The target is a DUF4168 domain-containing protein.

Target sequence: MKKLITLCLFALTLLLSSQNMTAQNTLEINAEANSKTKALRKTVKFEETKMDAVYKAYQSYGIAYKKIRSDLEGNADRLKKIDTFLDSQLGEILTEEQYIIYLKYFRDK

Starting antibody Fv, numbered sequentially along each chain: VH: QVQLVQSGAEVKKPGASVKVSCKAFGYTFTDSFMHWVRQAPGQGLEWVGWIKPDDGKTNYAQKFQGRVTMTRDTSISTAYMELSRLRSDDTAVYYCARNGGGSVGLAIWGQGTMVTVSS VL: DIQMTQSPSSVSASVGDRVTIACRASESIEYLLNWYQQRPGKAPQLLIYAASILQSGVPSRFSGSGSGTDFTLTINSLQPEDFATYYCQQIDLKGSTFGGGTKLEIK

This is the structural model for those sequences.
Amino acid sequence: MKKLITLCLFALTLLLSSQNMTAQNTLEINAEANSKTKALRKTVKFEETKMDAVYKAYQSYGIAYKKIRSDLEGNADRLKKIDTFLDSQLGEILTEEQYIIYLKYFRDK
Amino acid sequence: QVQLVQSGAEVKKPGASVKVSCKAFGYTFTDSFMHWVRQAPGQGLEWVGWIKPDDGKTNYAQKFQGRVTMTRDTSISTAYMELSRLRSDDTAVYYCARNGGGSVGLAIWGQGTMVTVSS
Amino acid sequence: DIQMTQSPSSVSASVGDRVTIACRASESIEYLLNWYQQRPGKAPQLLIYAASILQSGVPSRFSGSGSGTDFTLTINSLQPEDFATYYCQQIDLKGSTFGGGTKLEIK
């Protein structure tokens, strides 16, 4: 009786830890996307109506980056593609002046 | 659809001025900078400057500062570049060009205007 | 003003070759580098902007790389229509500078 209950509690603890690790990864991606969006807006002052589009661009980048970050060397071509895709998404959202500032100060951060 | 059409060729004497026009079609004229780039015969490309059509602000290459004036007329979607005190080494094709909407690259070019300066 | 140095000034190559053209800035320009193709008697055409982003409609055999001061344009599997002069360009809010150009001659 006690040994079975102990094994069930241990298994439940492992399941909760696994769910917490997944939730933590999602929270980190979203927090970084939000942080980068706010930092970019503070400097280039893009319109508030563009906040969601910029956030989604950084969020998509974070999701794709997470899939390859354990082996960046083995995924060098994919890393270049996701960097280029982020740049092109922001180019469609930002004005020419804002995009120059992005490329100069925010690319690689 | 998107097009820049420039004024015709000009022949000028040293000391004169020239004004080249660039009419925009197929886009909102005030949405992008208008750049001017020249090319002397057999030579490379040389940036002259840009104008912001929405507010008329300009930025000129140091070499042309004091001799070039860029203006625009938003009612007819036309940009202008005037170069004064011409010399023979100002003989070149003058292009207007704009970015491609959301890019920093000059994706749209006029056909060019030949300006010949000779005595 | 930022100086832009292109090399080589000319190159001869055969159809199917891989060609690499270099562009160097006198100071860091981050990713603010564009590439253009100019065929004889024509206005320049944008190939690549922001160092590596291919302009719409440009064939995938063209690619750009680099950041900071050193940049390259690569043409894989050279085609007869690639006979032209190629220019790099630095551009920011304070102005712009073109490289001296590279004439590509196809044998």

All structures and binding outcomes described here are computed, not measured.

The first mutant is VH Phe33→Tyr, in CDR-H1, where the phenyl ring lies against target Glu96 and Glu97. Computed binding goes down relative to the starting design, which remains the current lead. The mutant cannot be placed reliably on the target, so any explanation is tentative. The added hydroxyl may be hard to accommodate at the tip of a rigid ring.

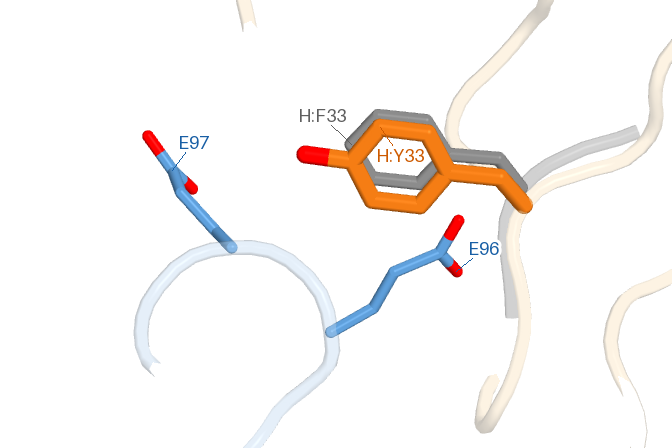
VH Phe33→Tyr beside target Glu96 and Glu97, with the old side chain in gray, the new one in orange and target residues in blue. Throughout, dashed lines are the polar contacts of just the one model drawn; the description keeps to bonds found in a majority of the models.

VL Tyr49→Leu changes a framework residue that only grazes target Tyr99. Predicted affinity is lower, and the tyrosine stays. No dependable complex emerges, and so faint a contact does not explain the loss. The ring may help support the neighboring binding loops.

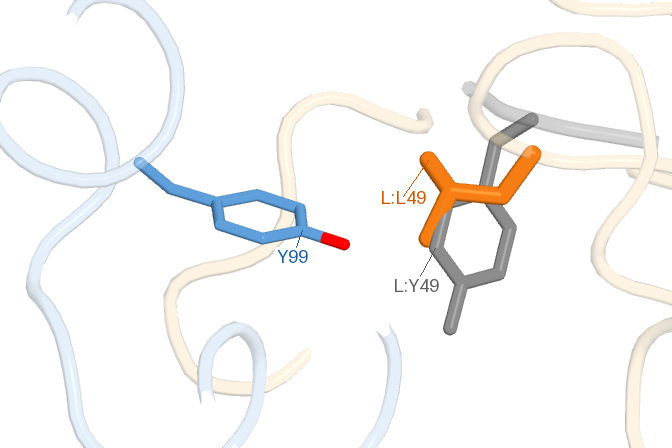
VL Tyr49→Leu near target Tyr99.

In CDR-L3, VL Asp92→Arg reverses the charge of a residue in marginal contact with target Ile100 and Lys104. The substitution is predicted to diminish binding and is dropped. Its binding geometry is uncertain, but a long, positive side chain near target Lys104 would plausibly replace attraction with repulsion.

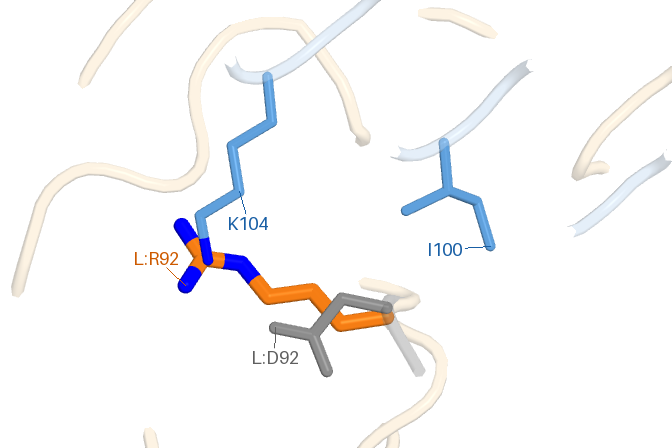
VL Asp92→Arg, overlaid on the current lead's pose, with target Ile100 and Lys104.

VH Val104→Phe enlarges a CDR-H3 side chain that nestles against Tyr99, Ile100 and Leu103 on a target helix. Computed binding falls, so valine is kept. The mutant has no well-defined placement. Although this patch is hydrophobic, it probably has room for a compact branched group and too little for a phenyl ring.

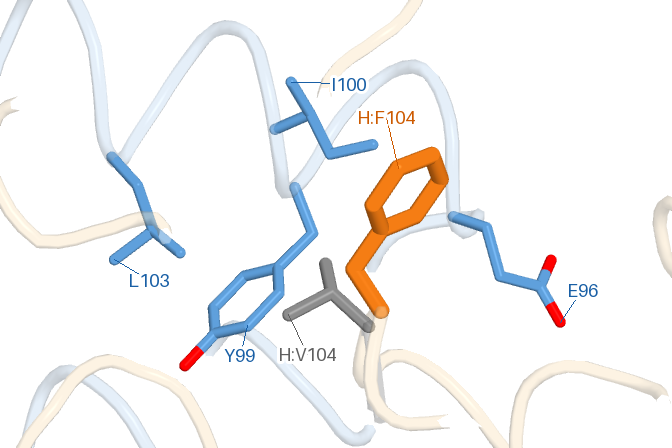
VH Val104→Phe among target Glu96, Tyr99, Ile100 and Leu103.

VL Ala50→Val adds two methyl groups to a CDR-L2 residue that rests on target Leu103. The mutant has lower predicted affinity than the current lead and is set aside. Its contacts cannot be assigned with confidence. Alanine may already fill the available space, so that branching pushes the surfaces apart.

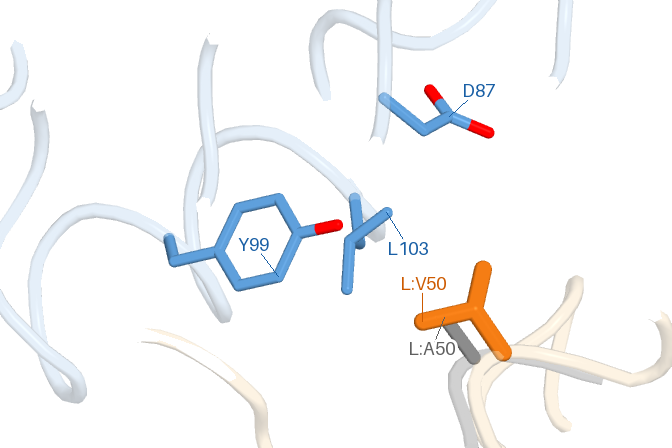
VL Ala50→Val with target Asp87, Tyr99 and Leu103.

VH Asn99→Tyr puts an aromatic ring in CDR-H3, where the asparagine lies against target Glu96. Computed binding is essentially unchanged, and the current lead keeps asparagine. Tyrosine meets the same glutamate, which suggests that the site accepts a larger neutral side chain but gains nothing from it.

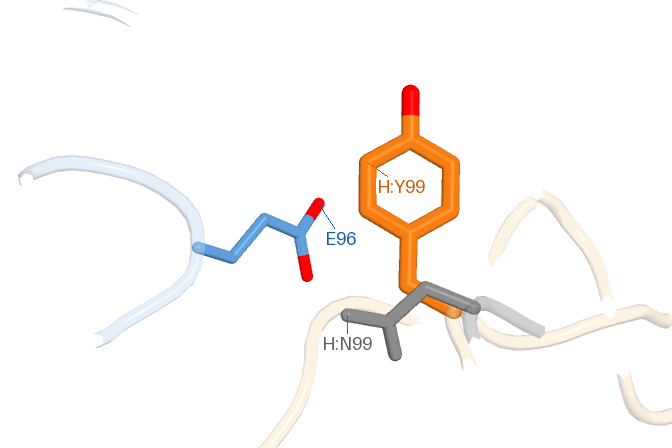
VH Asn99→Tyr next to target Glu96.

VL Leu32→Ile moves the branch point of a CDR-L1 side chain that contacts target Ile100 and Leu103. Predicted affinity is lower, and leucine is retained. There is no trustworthy model of the new contacts. Since the two residues match in size and are similarly hydrophobic, shape is the likely issue: branching nearer the backbone may fit the helix surface less well.

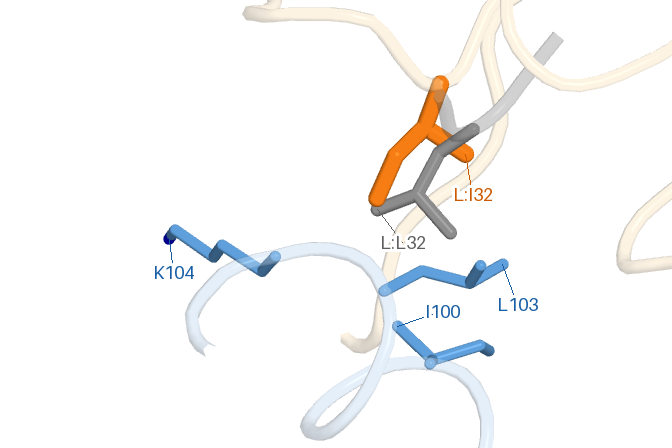
VL Leu32→Ile with target Ile100, Leu103 and Lys104.

VL Ile53→Val trims one carbon from a CDR-L2 residue that leans on target Asp87. Computed binding goes up, and this mutant becomes the current lead. Valine touches both Asp87 and Ser88 of the target, while neighboring VL Ser52 gains a hydrogen bond to target Thr84. The shorter side chain seems to let the loop settle closer to this helix.

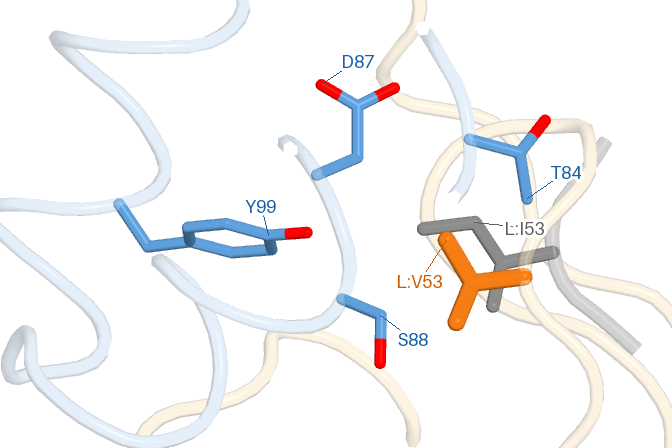
VL Ile53→Val with target Thr84, Asp87, Ser88 and Tyr99.

VL Tyr31→Gly removes a CDR-L1 side chain that lies along target loop residues Arg107 and Asp108 and hydrogen-bonds to the latter. Predicted affinity is far lower, so the tyrosine stays. No convincing bound arrangement is found. Glycine can replace neither the ring's broad surface nor its hydroxyl, and it may also loosen the antibody loop.

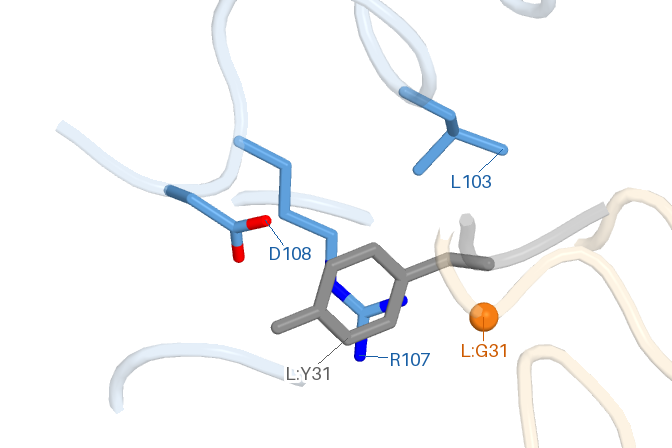
VL Tyr31→Gly near target Leu103, Arg107 and Asp108.

VH Asn99→Lys introduces a positive charge where, in the current lead, asparagine both touches and hydrogen-bonds to target Glu96. Computed binding goes down, and the substitution is not kept. Lysine still contacts the glutamate but loses the hydrogen bond and forms no salt bridge. VH Gly102 gains a backbone hydrogen bond to target Tyr99, yet VL Leu32, Tyr49 and Ala50 lose their packing against target Ile100, Tyr99 and Leu103, respectively. Since tyrosine is tolerated here, the charge or reach of lysine is a likelier cause of this shift than bulk alone.

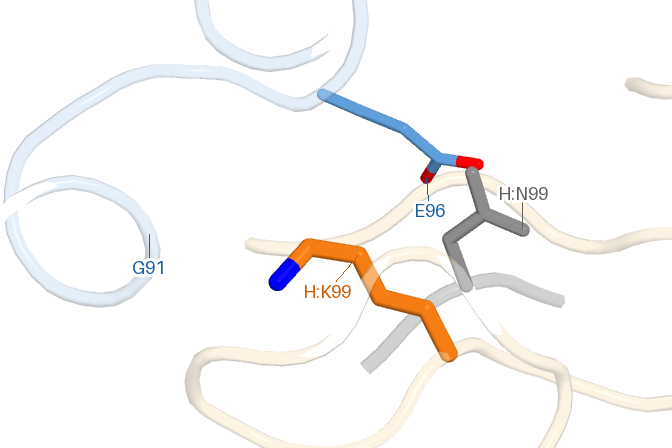
VH Asn99→Lys with target Gly91 and Glu96.

VH Ser32→Gln lengthens a CDR-H1 residue that just brushes target Glu96. The change is predicted to diminish binding sharply, and serine remains. The mutant's position on the target is unresolved, and the light original contact does not account for so large a drop. Glutamine may crowd the interface or distort its own loop.

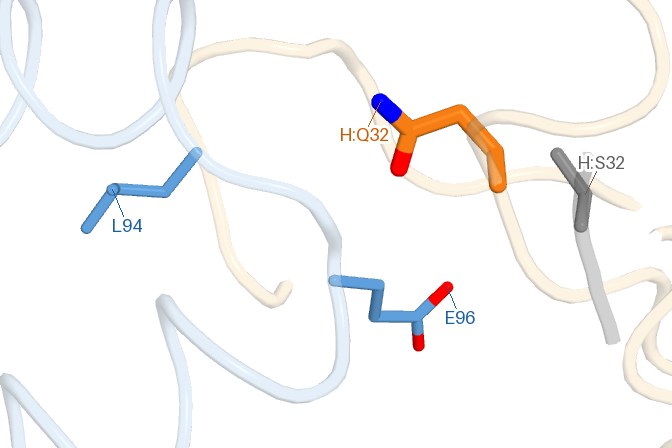
VH Ser32→Gln near target Leu94 and Glu96.

VH Gly102→Val adds a branched side chain where CDR-H3 makes a backbone-to-backbone hydrogen bond with target Glu96. Computed binding drops steeply, leaving the current lead in place. No reliable complex is available to inspect. Main chains must come close to bond in this way, and valine probably blocks that approach or disfavors a backbone conformation open to glycine.

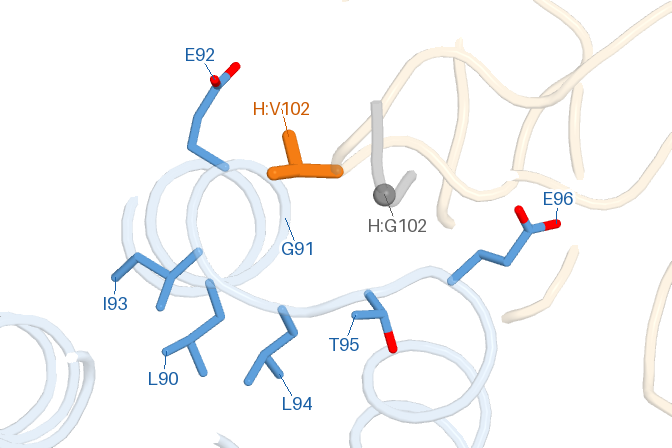
VH Gly102→Val, overlaid on the current lead's pose, with target residues Leu90 through Glu96.

VL Ser52→Leu places a hydrophobic side chain at the CDR-L2 position that hydrogen-bonds to target Thr84. Predicted affinity is higher, and the substitution joins VL Val53 in the current lead. Leucine trades the hydrogen bond for packing against the same threonine. Elsewhere, the backbone of framework residue VL Gly64 gains a hydrogen bond to target Lys80, while a salt bridge between VL Asp92 and target Lys104 is lost. The benefit may come from a small repositioning of VL as much as from leucine's own contact.

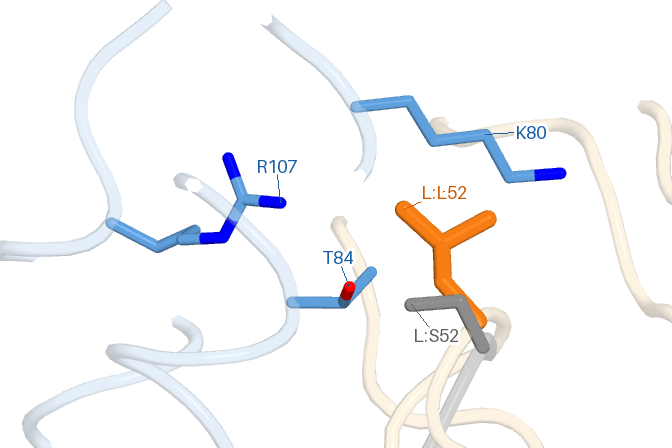
VL Ser52→Leu with target Lys80, Thr84 and Arg107.

VH Ser103→Gly strips the side chain from a CDR-H3 residue whose backbone hydrogen-bonds to that of target Gly91. This is predicted to boost binding and is carried forward. The backbone bond persists, no new contact appears, and VH Asn99 no longer packs against target Glu96, so the contacts do not explain the gain. Glycine may let the loop hold the same bond with less strain.

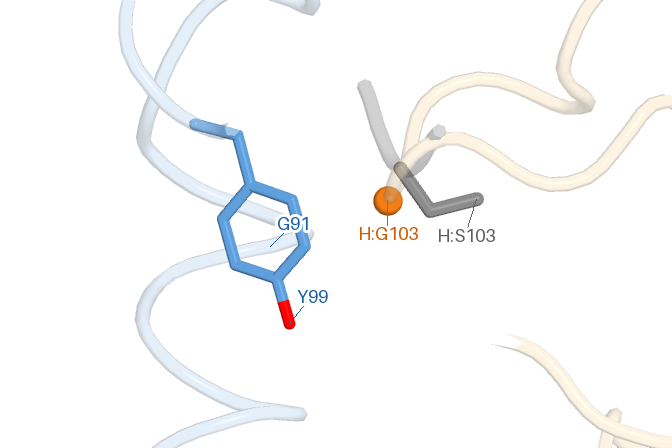
VH Ser103→Gly beside target Gly91 and Tyr99.

VH Phe33→Arg replaces the ring lying against target Glu96 and Glu97, at a position whose backbone also hydrogen-bonds to Glu96 in the current lead. Computed binding rises, and this mutant takes over as the current lead. Arginine keeps the backbone bond and exchanges the ring's packing for a salt bridge with target Glu96. VH His35 loses a hydrogen bond to that glutamate, and VL Leu52 loses its packing against target Thr84. A flexible, positive side chain apparently suits this acidic spot better than either phenylalanine or tyrosine.

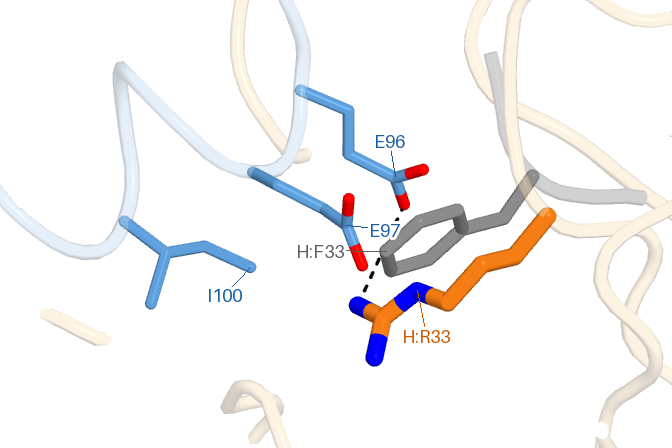
VH Phe33→Arg with target Glu96, Glu97 and Ile100.

VH Gly103→Tyr installs a large ring where glycine meets the target through its backbone hydrogen bond with Gly91. Predicted affinity is much lower, and glycine is kept. Tyrosine preserves the bond and presses against target Gly91 and Tyr99. VH Gly102 also gains a main-chain bond with target Glu96, and VL Leu52 touches target Thr84 again, while VL Ala50 loses contact with target Tyr99. These mostly added contacts do not explain the drop. With glycine ahead of serine and tyrosine far behind glycine, crowding or loop strain is a reasonable inference.

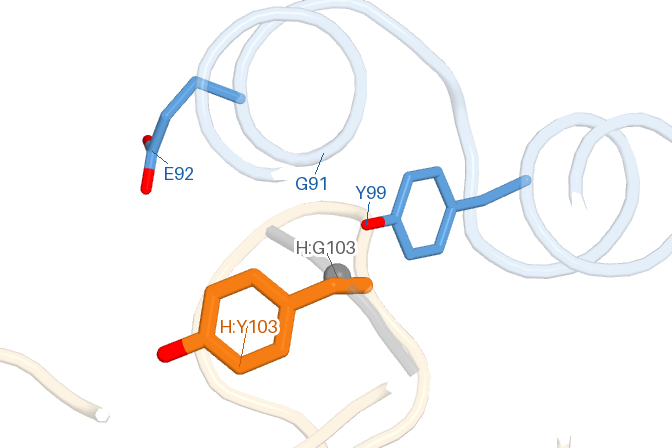
VH Gly103→Tyr with target Gly91, Glu92 and Tyr99.

The best design overall combines VH Phe33→Arg and Ser103→Gly with VL Ser52→Leu and Ile53→Val. Its predicted affinity is far higher than that of the starting design, and its interface is modelled with confidence.

Final sequence: VH: QVQLVQSGAEVKKPGASVKVSCKAFGYTFTDSRMHWVRQAPGQGLEWVGWIKPDDGKTNYAQKFQGRVTMTRDTSISTAYMELSRLRSDDTAVYYCARNGGGGVGLAIWGQGTMVTVSS VL: DIQMTQSPSSVSASVGDRVTIACRASESIEYLLNWYQQRPGKAPQLLIYAALVLQSGVPSRFSGSGSGTDFTLTINSLQPEDFATYYCQQIDLKGSTFGGGTKLEIK

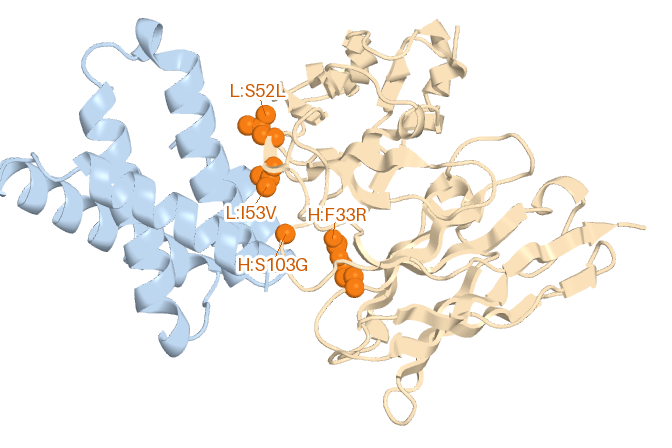
The final complex, with the target in pale blue, the antibody in pale orange and the side chains that differ from the start as orange spheres.

The predictions favor a binder that covers the target's Tyr99, Ile100 and Leu103 with closely fitted hydrophobic side chains: VH Val104 and VL Leu32, Tyr49 and Ala50, with VL Leu93 extending the contact to target Ile101. Around this patch they favor complementary charges, pairing VH Arg33 with target Glu96, VH Lys52 with target Glu97, and VL Glu30 with target Lys104. VL Tyr31 supplies a ring and a hydrogen bond for the target loop at Arg107 and Asp108.

Where the antibody approaches closely, small residues fare best: glycine at VH 102 and 103, serine at VH 32, and valine at VL 53 against target Thr84, Asp87 and Ser88. Leucine is preferred to serine at VL 52, although its direct contact does not persist in the final model.

The predictions argue against adding bulk at VH 32, VH 102 to 104 or VL 50, changing the branching at VL 32, and removing the rings at VL 31 and 49. Positive charge needs exact placement: it raises computed binding at VH 33, where it forms a salt bridge, but lowers it at VL 92 and even at VH 99, beside the same target glutamate.